A lone tyrosine stood among the leucines of our binding site, on the YhgA-like domain-containing protein, a putative transposase from Enterobacteriaceae.

The target's sequence was: MTHRSMAALTLLQKHIHQRDIATLTDQLVTLLMADTLSSPLVMTLIQYLIQAGESADSEAFVRELAQRVPQHGDALMTIAQQLEQKGIEKGIEKGIQLGEQRGIEKGRYEGGREATLKIARTMLQNGIDSSTVMKMTGLTEDDLAQIRH

The starting design, a helical minibinder of 69 residues, was: MSEEEIKEISRKLLENLLKELVKEAKENGASSKSIKELVEAILNYAYPDDEDAKEWKKKIYKKMVKLLD

All structures and effects on binding were computed with a model, and none was measured. Each round made substitutions in the template, meaning the best binder so far. Throughout, the substituted residues belonged to the binder, and the partners they touched to the target.

Round one changed alanine 25 to threonine, in the first helix, where the methyl group grazed target Thr36 and Leu37. This was expected to reduce affinity, and the template stayed. No reliable pose emerged, but a branched side chain may have been too bulky beside that target loop.

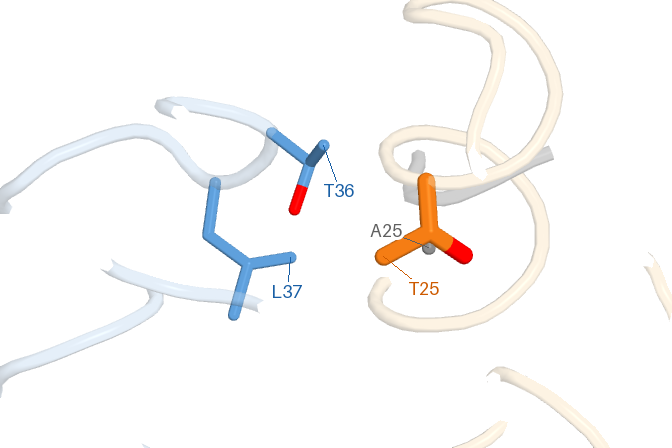
Alanine 25 to threonine, with the old side chain gray, the new one orange, and target Thr36 and Leu37 blue. Only one of the repeated predictions is pictured each time, with dashes for its possible hydrogen bonds; the text follows the consensus of the predictions, so the two can differ.

Round two changed glutamate 24 to arginine and aspartate 52 to glutamate. Glu24 lay against target Leu37, Ser38 and Leu41, hydrogen bonding to the serine's backbone and side chain; Asp52, in the third helix, had no lasting partner. Predicted affinity fell sharply, and both were discarded. The pose was uncertain, though arginine plausibly could not replace glutamate as a hydrogen bond acceptor.

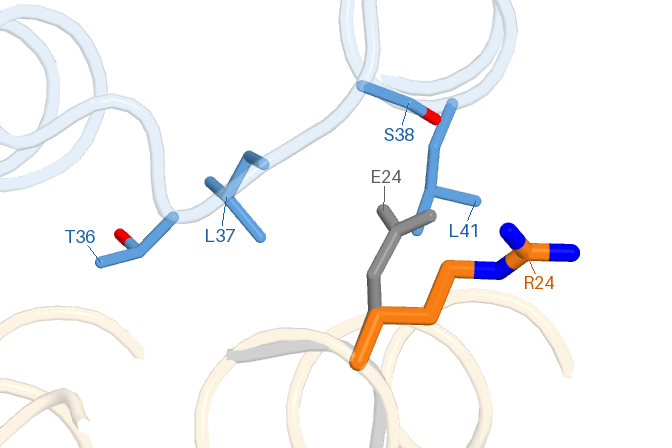
Glutamate 24 to arginine, overlaid on the earlier pose beside target Leu37, Ser38 and Leu41.

Round three combined leucine 13 to phenylalanine, glutamate 24 to isoleucine, asparagine 28 to leucine and alanine 53 to glycine. Leu13 touched target Tyr48, Glu24 held Ser38, Asn28 hydrogen bonded to the Thr36 backbone, and Ala53 had no regular contact. The set was expected to reduce affinity greatly and was dropped. The binder could not be placed reliably, perhaps because hydrocarbon side chains had replaced its polar links to the loop.

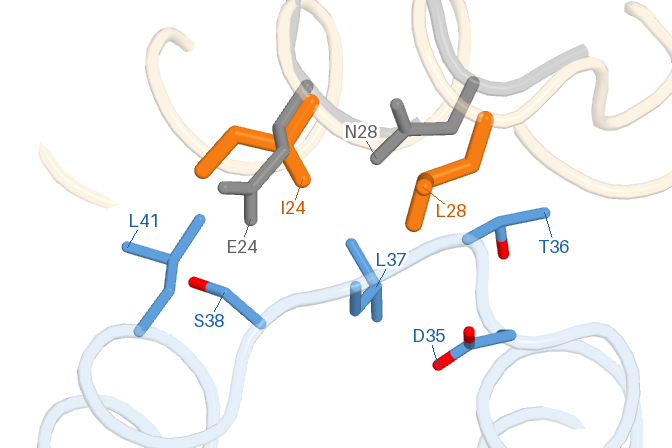
Glutamate 24 to isoleucine and asparagine 28 to leucine, overlaid on the earlier pose near target Thr36 and Ser38.

Round four took serine 10 to arginine, early in the first helix, where both backbone and side chain hydrogen bonded to target Tyr48. Expected to enhance affinity, this became the template. Arg10 kept the backbone bond, lay against the tyrosine and bonded to its backbone. The pose also shifted, bringing binder Ile6 to target Gly112 and binder Leu13 to target Ile119 and Met136. Either arginine's reach or that shift could have helped.

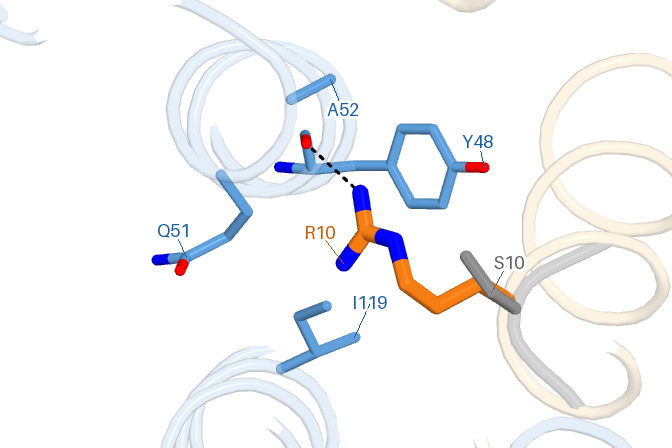
Serine 10 to arginine near target Tyr48 and Gln51, with the old binder overlaid on the new pose.

Round five brought leucine 13 to glutamate, leucine 17 to isoleucine, glutamate 37 to asparagine and tyrosine 47 to tryptophan. Leu13 touched target Tyr48, Ile119 and Met136; Leu17 met Thr44 and Tyr48; Glu37 skimmed Gln27; and Tyr47, in a loop, hydrogen bonded to Tyr48. Together they were expected to enhance affinity, and all were carried forward. Glu13 retained only Tyr48, Ile17 added Leu45, Asn37 settled against Gln27, and Trp47 preserved the hydrogen bond. Binder Arg10 also reached target Gln51, while some contacts elsewhere lapsed. Closer packing may have helped, but no substitution could be credited alone.

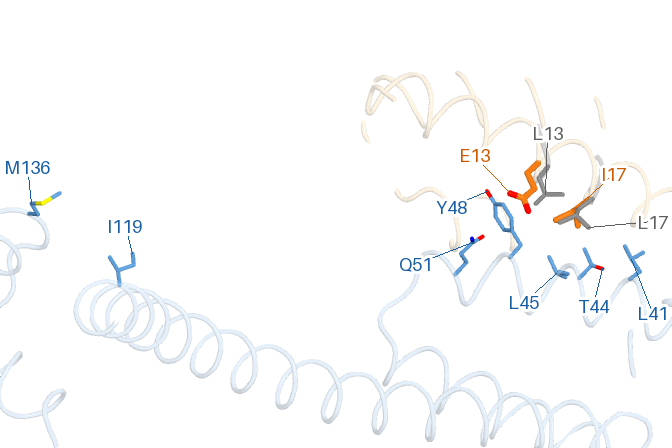
Leucine 17 to isoleucine and leucine 13 to glutamate, with target Thr44, Leu45 and Tyr48.

Round six changed asparagine 28 to tyrosine and tyrosine 45 to tryptophan. Asn28 bonded to target Thr36, while Tyr45, in the second helix, nestled among His17, Ile21, Leu24 and Leu49. A large reduction in affinity was predicted, so the template stood. Tyr28 touched Asp35 and Thr36 without the hydrogen bond, and Trp45 traded His17 for Asp20. The missing bond or the larger ring might have been responsible.

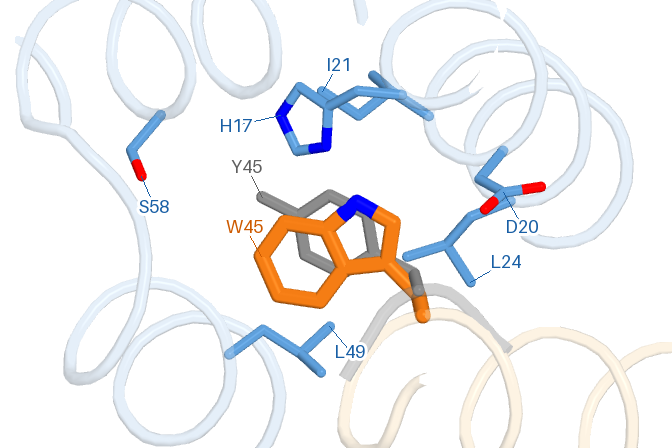
Tyrosine 45 to tryptophan among target His17, Asp20, Ile21, Leu24 and Leu49.

Round seven paired asparagine 44 to glutamate with lysine 62 to aspartate. The former residue brushed target Asp20; the latter had no steady partner. Expected affinity was essentially unchanged, and neither was kept. Their contacts stayed as they were, suggesting that these charges lay too far out to matter.

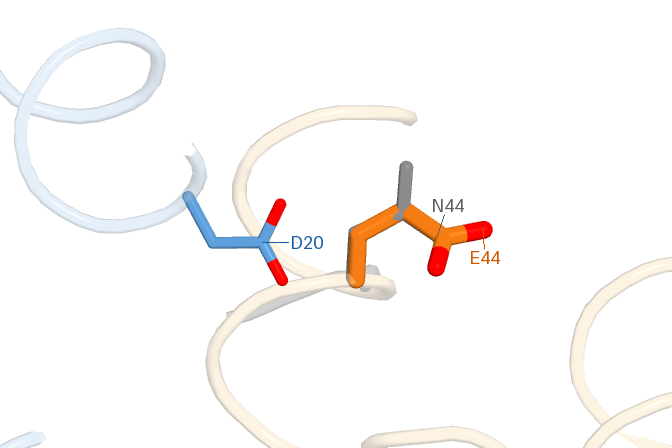
Asparagine 44 to glutamate beside target Asp20.

Round eight turned alanine 30 to glycine, in the binder loop resting on target Thr36. The prediction left affinity about level, and the template remained. Gly30 only grazed Leu31 and Thr36, but binder Leu21 and Ser34 picked up target Leu37 and Leu31, respectively, possibly compensating.

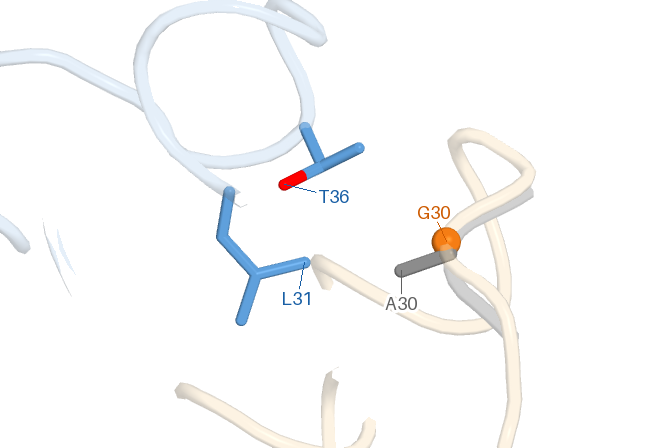
Alanine 30 to glycine beside target Leu31 and Thr36.

Round nine changed serine 34 to isoleucine and leucine 38 to alanine, a turn apart on the second helix. Ser34 scarcely reached target Gln27 and Leu31, whereas Leu38 pressed on Gln27, Leu28 and Leu31. The pair was expected to enhance affinity and entered the template. Ile34 covered Thr30 and Leu31, and Ala38 kept Leu31. Binder Leu21 gained target Leu31 and Leu37, and binder Ile42 gained Leu28, although Tyr45 lost His17. Moving the bulk along the helix probably let neighboring hydrophobic residues fit better.

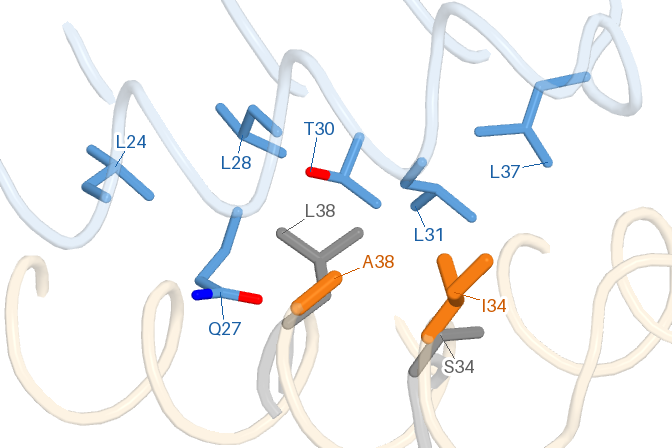
Leucine 38 to alanine and serine 34 to isoleucine, facing target Gln27, Leu28, Thr30 and Leu31.

Round ten combined arginine 11 to phenylalanine, alanine 30 to methionine, isoleucine 42 to leucine and tyrosine 45 to arginine. Arg11 skimmed target Tyr48, Ala30 met Thr36, Ile42 touched Leu28 and Leu45, and Tyr45 covered Ile21, Leu24 and Leu49. Modelled affinity dropped steeply, and none survived. Phe11 had no stable contact, Met30 added Leu31, and Leu42 exchanged Leu28 for Leu49. Arg45 kept Leu24 and bonded to the Leu49 backbone, while binder Ile34 lost its partners. Poorer coverage of the hydrophobic surface was a likely cause.

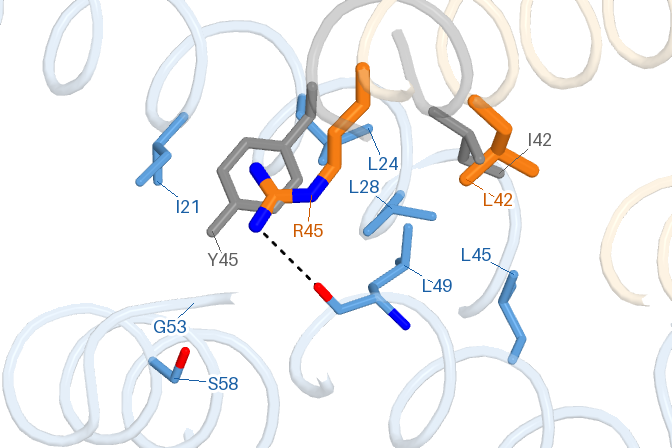
Tyrosine 45 to arginine and isoleucine 42 to leucine, with target Ile21, Leu24, Leu28, Leu45 and Leu49.

Round eleven changed alanine 41 to tyrosine, where the second helix faced target Leu24 and Gln27. This was expected to reduce affinity, so alanine stayed. The ring kept those partners and added Thr23; the contacts alone did not explain the loss.

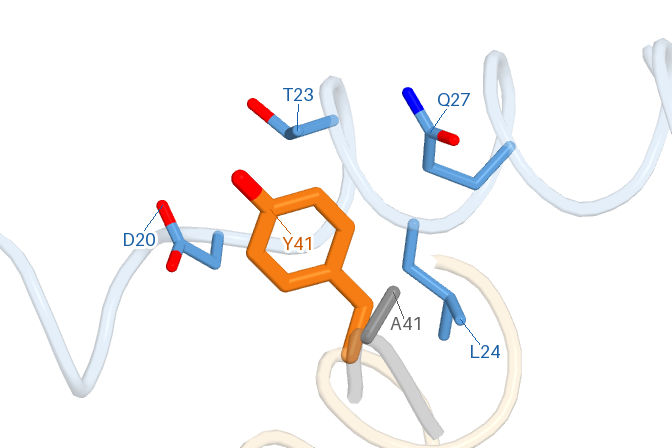
Alanine 41 to tyrosine near target Thr23, Leu24 and Gln27.

Round twelve made alanine 38 to tryptophan, against target Leu31, and proline 48 to histidine, in the loop against target His17. With a much reduced affinity expected, both were set aside. Trp38 still touched Leu31, and binder His48 added a hydrogen bond to His17. However, binder Leu21, Ala30 and Ile34 all lost contacts, as though the indole had wedged the surfaces apart.

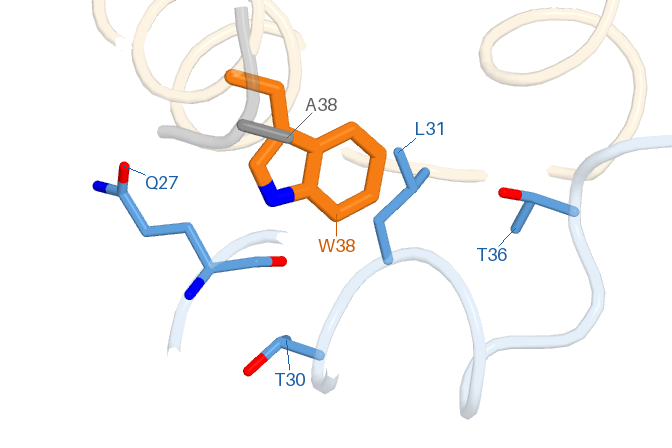
Alanine 38 to tryptophan near target Thr30 and Leu31.

Round thirteen brought arginine 10 to lysine, glutamate 24 to asparagine, asparagine 28 to serine and alanine 30 to leucine. The first three hydrogen bonded to target Tyr48, Ser38 and Thr36, respectively, and Ala30 leaned on Thr36. The combination was expected to reduce affinity severely and was not retained. Lys10 and Ser28 preserved their bonds, with Lys10 adding Gln51, and Leu30 reached target Ala34. But Asn24 lost Ser38, and binder Ile34 left Leu31, either of which could have been costly.

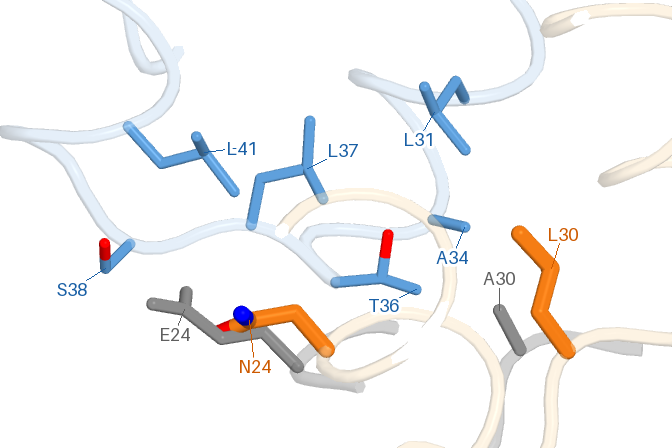
Glutamate 24 to asparagine and alanine 30 to leucine, with target Ala34, Thr36, Ser38 and Leu41.

Round fourteen changed alanine 25 to glutamine, at a position lightly touching target Leu31, Thr36 and Leu37. Predicted affinity declined, leaving the template in place. Gln25 packed against these residues and hydrogen bonded to Thr36, but binder Leu21 and Ala30 lost those same partners. The glutamine seemed to gain its contacts by displacing its neighbors.

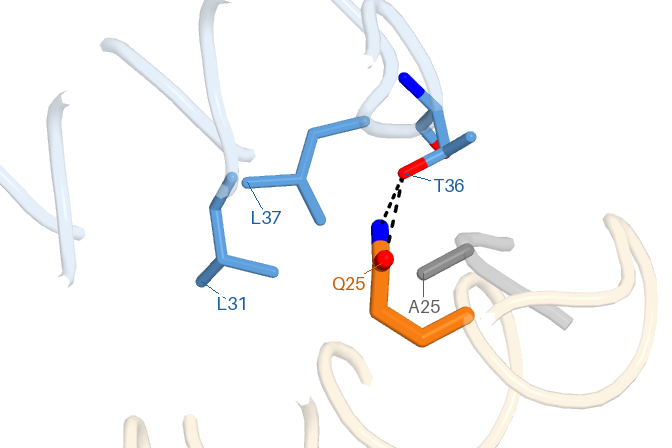
Alanine 25 to glutamine beside target Leu31, Thr36 and Leu37.

Round fifteen combined leucine 14 to valine, glutamate 24 to aspartate, alanine 38 to glutamate and alanine 41 to leucine. Leu14 touched target Tyr48, Glu24 engaged Ser38 and Leu41, Ala38 met Leu31, and Ala41 faced Leu24 and Gln27. A heavy loss of affinity was expected, and the variant was dropped. Without a dependable pose, a shortened reach toward Ser38 and a charge against Leu31 were only possible explanations.

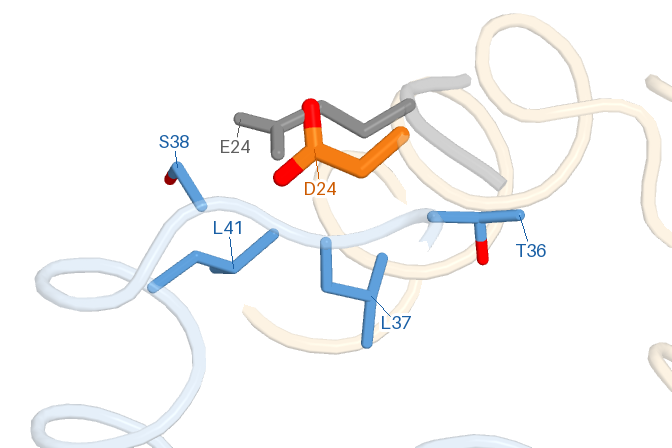
Glutamate 24 to aspartate, overlaid on the earlier pose beside target Ser38 and Leu41.

Round sixteen changed only alanine 38 to phenylalanine, opposite target Leu31. That was expected to reduce affinity greatly, and alanine remained. Phe38 kept Leu31, but the pose moved: binder Leu21 lost Leu31, and Ile34 lost Thr30 and Leu31. There appeared to be too little room for a ring.

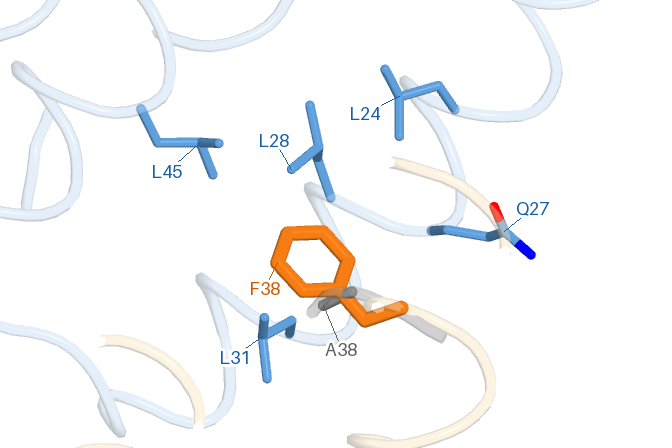
Alanine 38 to phenylalanine among target Gln27, Leu28 and Leu31.

Round seventeen brought leucine 14 to phenylalanine, isoleucine 17 to histidine, alanine 38 to leucine and alanine 41 to glutamate. Leu14 and Ile17 lay on target Tyr48, Ile17 also met Thr44 and Leu45, and the alanines faced Leu31, Leu24 and Gln27. Computed affinity was far lower, and the template held. No trustworthy pose resulted; added bulk and polarity against the target's leucines may both have contributed.

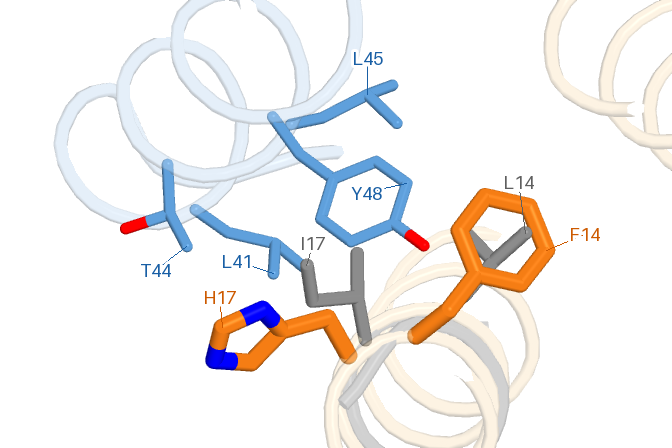
Isoleucine 17 to histidine and leucine 14 to phenylalanine, overlaid on the earlier pose near target Thr44, Leu45 and Tyr48.

The best design was therefore the template from round nine, carrying Arg10, Glu13, Ile17, Ile34, Asn37, Ala38 and Trp47. Its modelled interface was confident, and its substitutions were expected to enhance affinity greatly over the start.

Its sequence was: MSEEEIKEIRRKELENILKELVKEAKENGASSKIIKNAVEAILNYAWPDDEDAKEWKKKIYKKMVKLLD

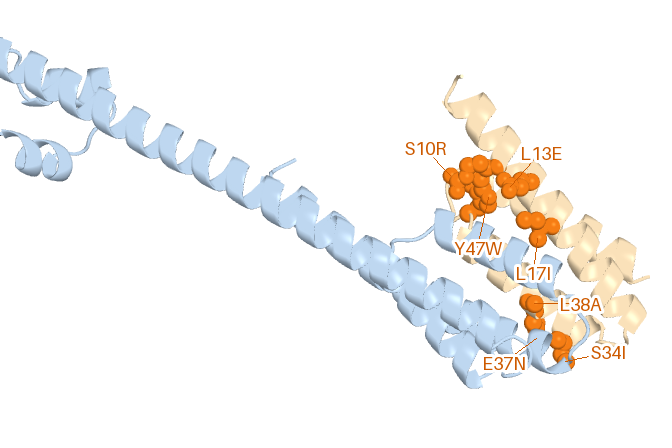
The whole final complex, with the target pale blue, the binder pale orange, and side chains differing from the start as orange spheres.

So what did this target want? Around target Tyr48, the predictions favored binder Arg10, accompanied by Glu13, hydrophobic Leu14 and Ile17, and a hydrogen bond from Trp47, though only the arginine was tested alone. At target Ser38 and Thr36, they favored designs keeping the hydrogen bonds of binder Glu24 and Asn28. Across the target's leucines, they favored hydrophobic binder residues Leu21, Ile34 and Ile42 and the ring of Tyr45, interspersed with small alanines at 25, 38 and 41. They argued against enlarging those alanines and, less directly, against replacing Glu24 or putting charge on the hydrophobic patch. Even a side chain that gained contacts could lower predicted affinity when its neighbors lost theirs.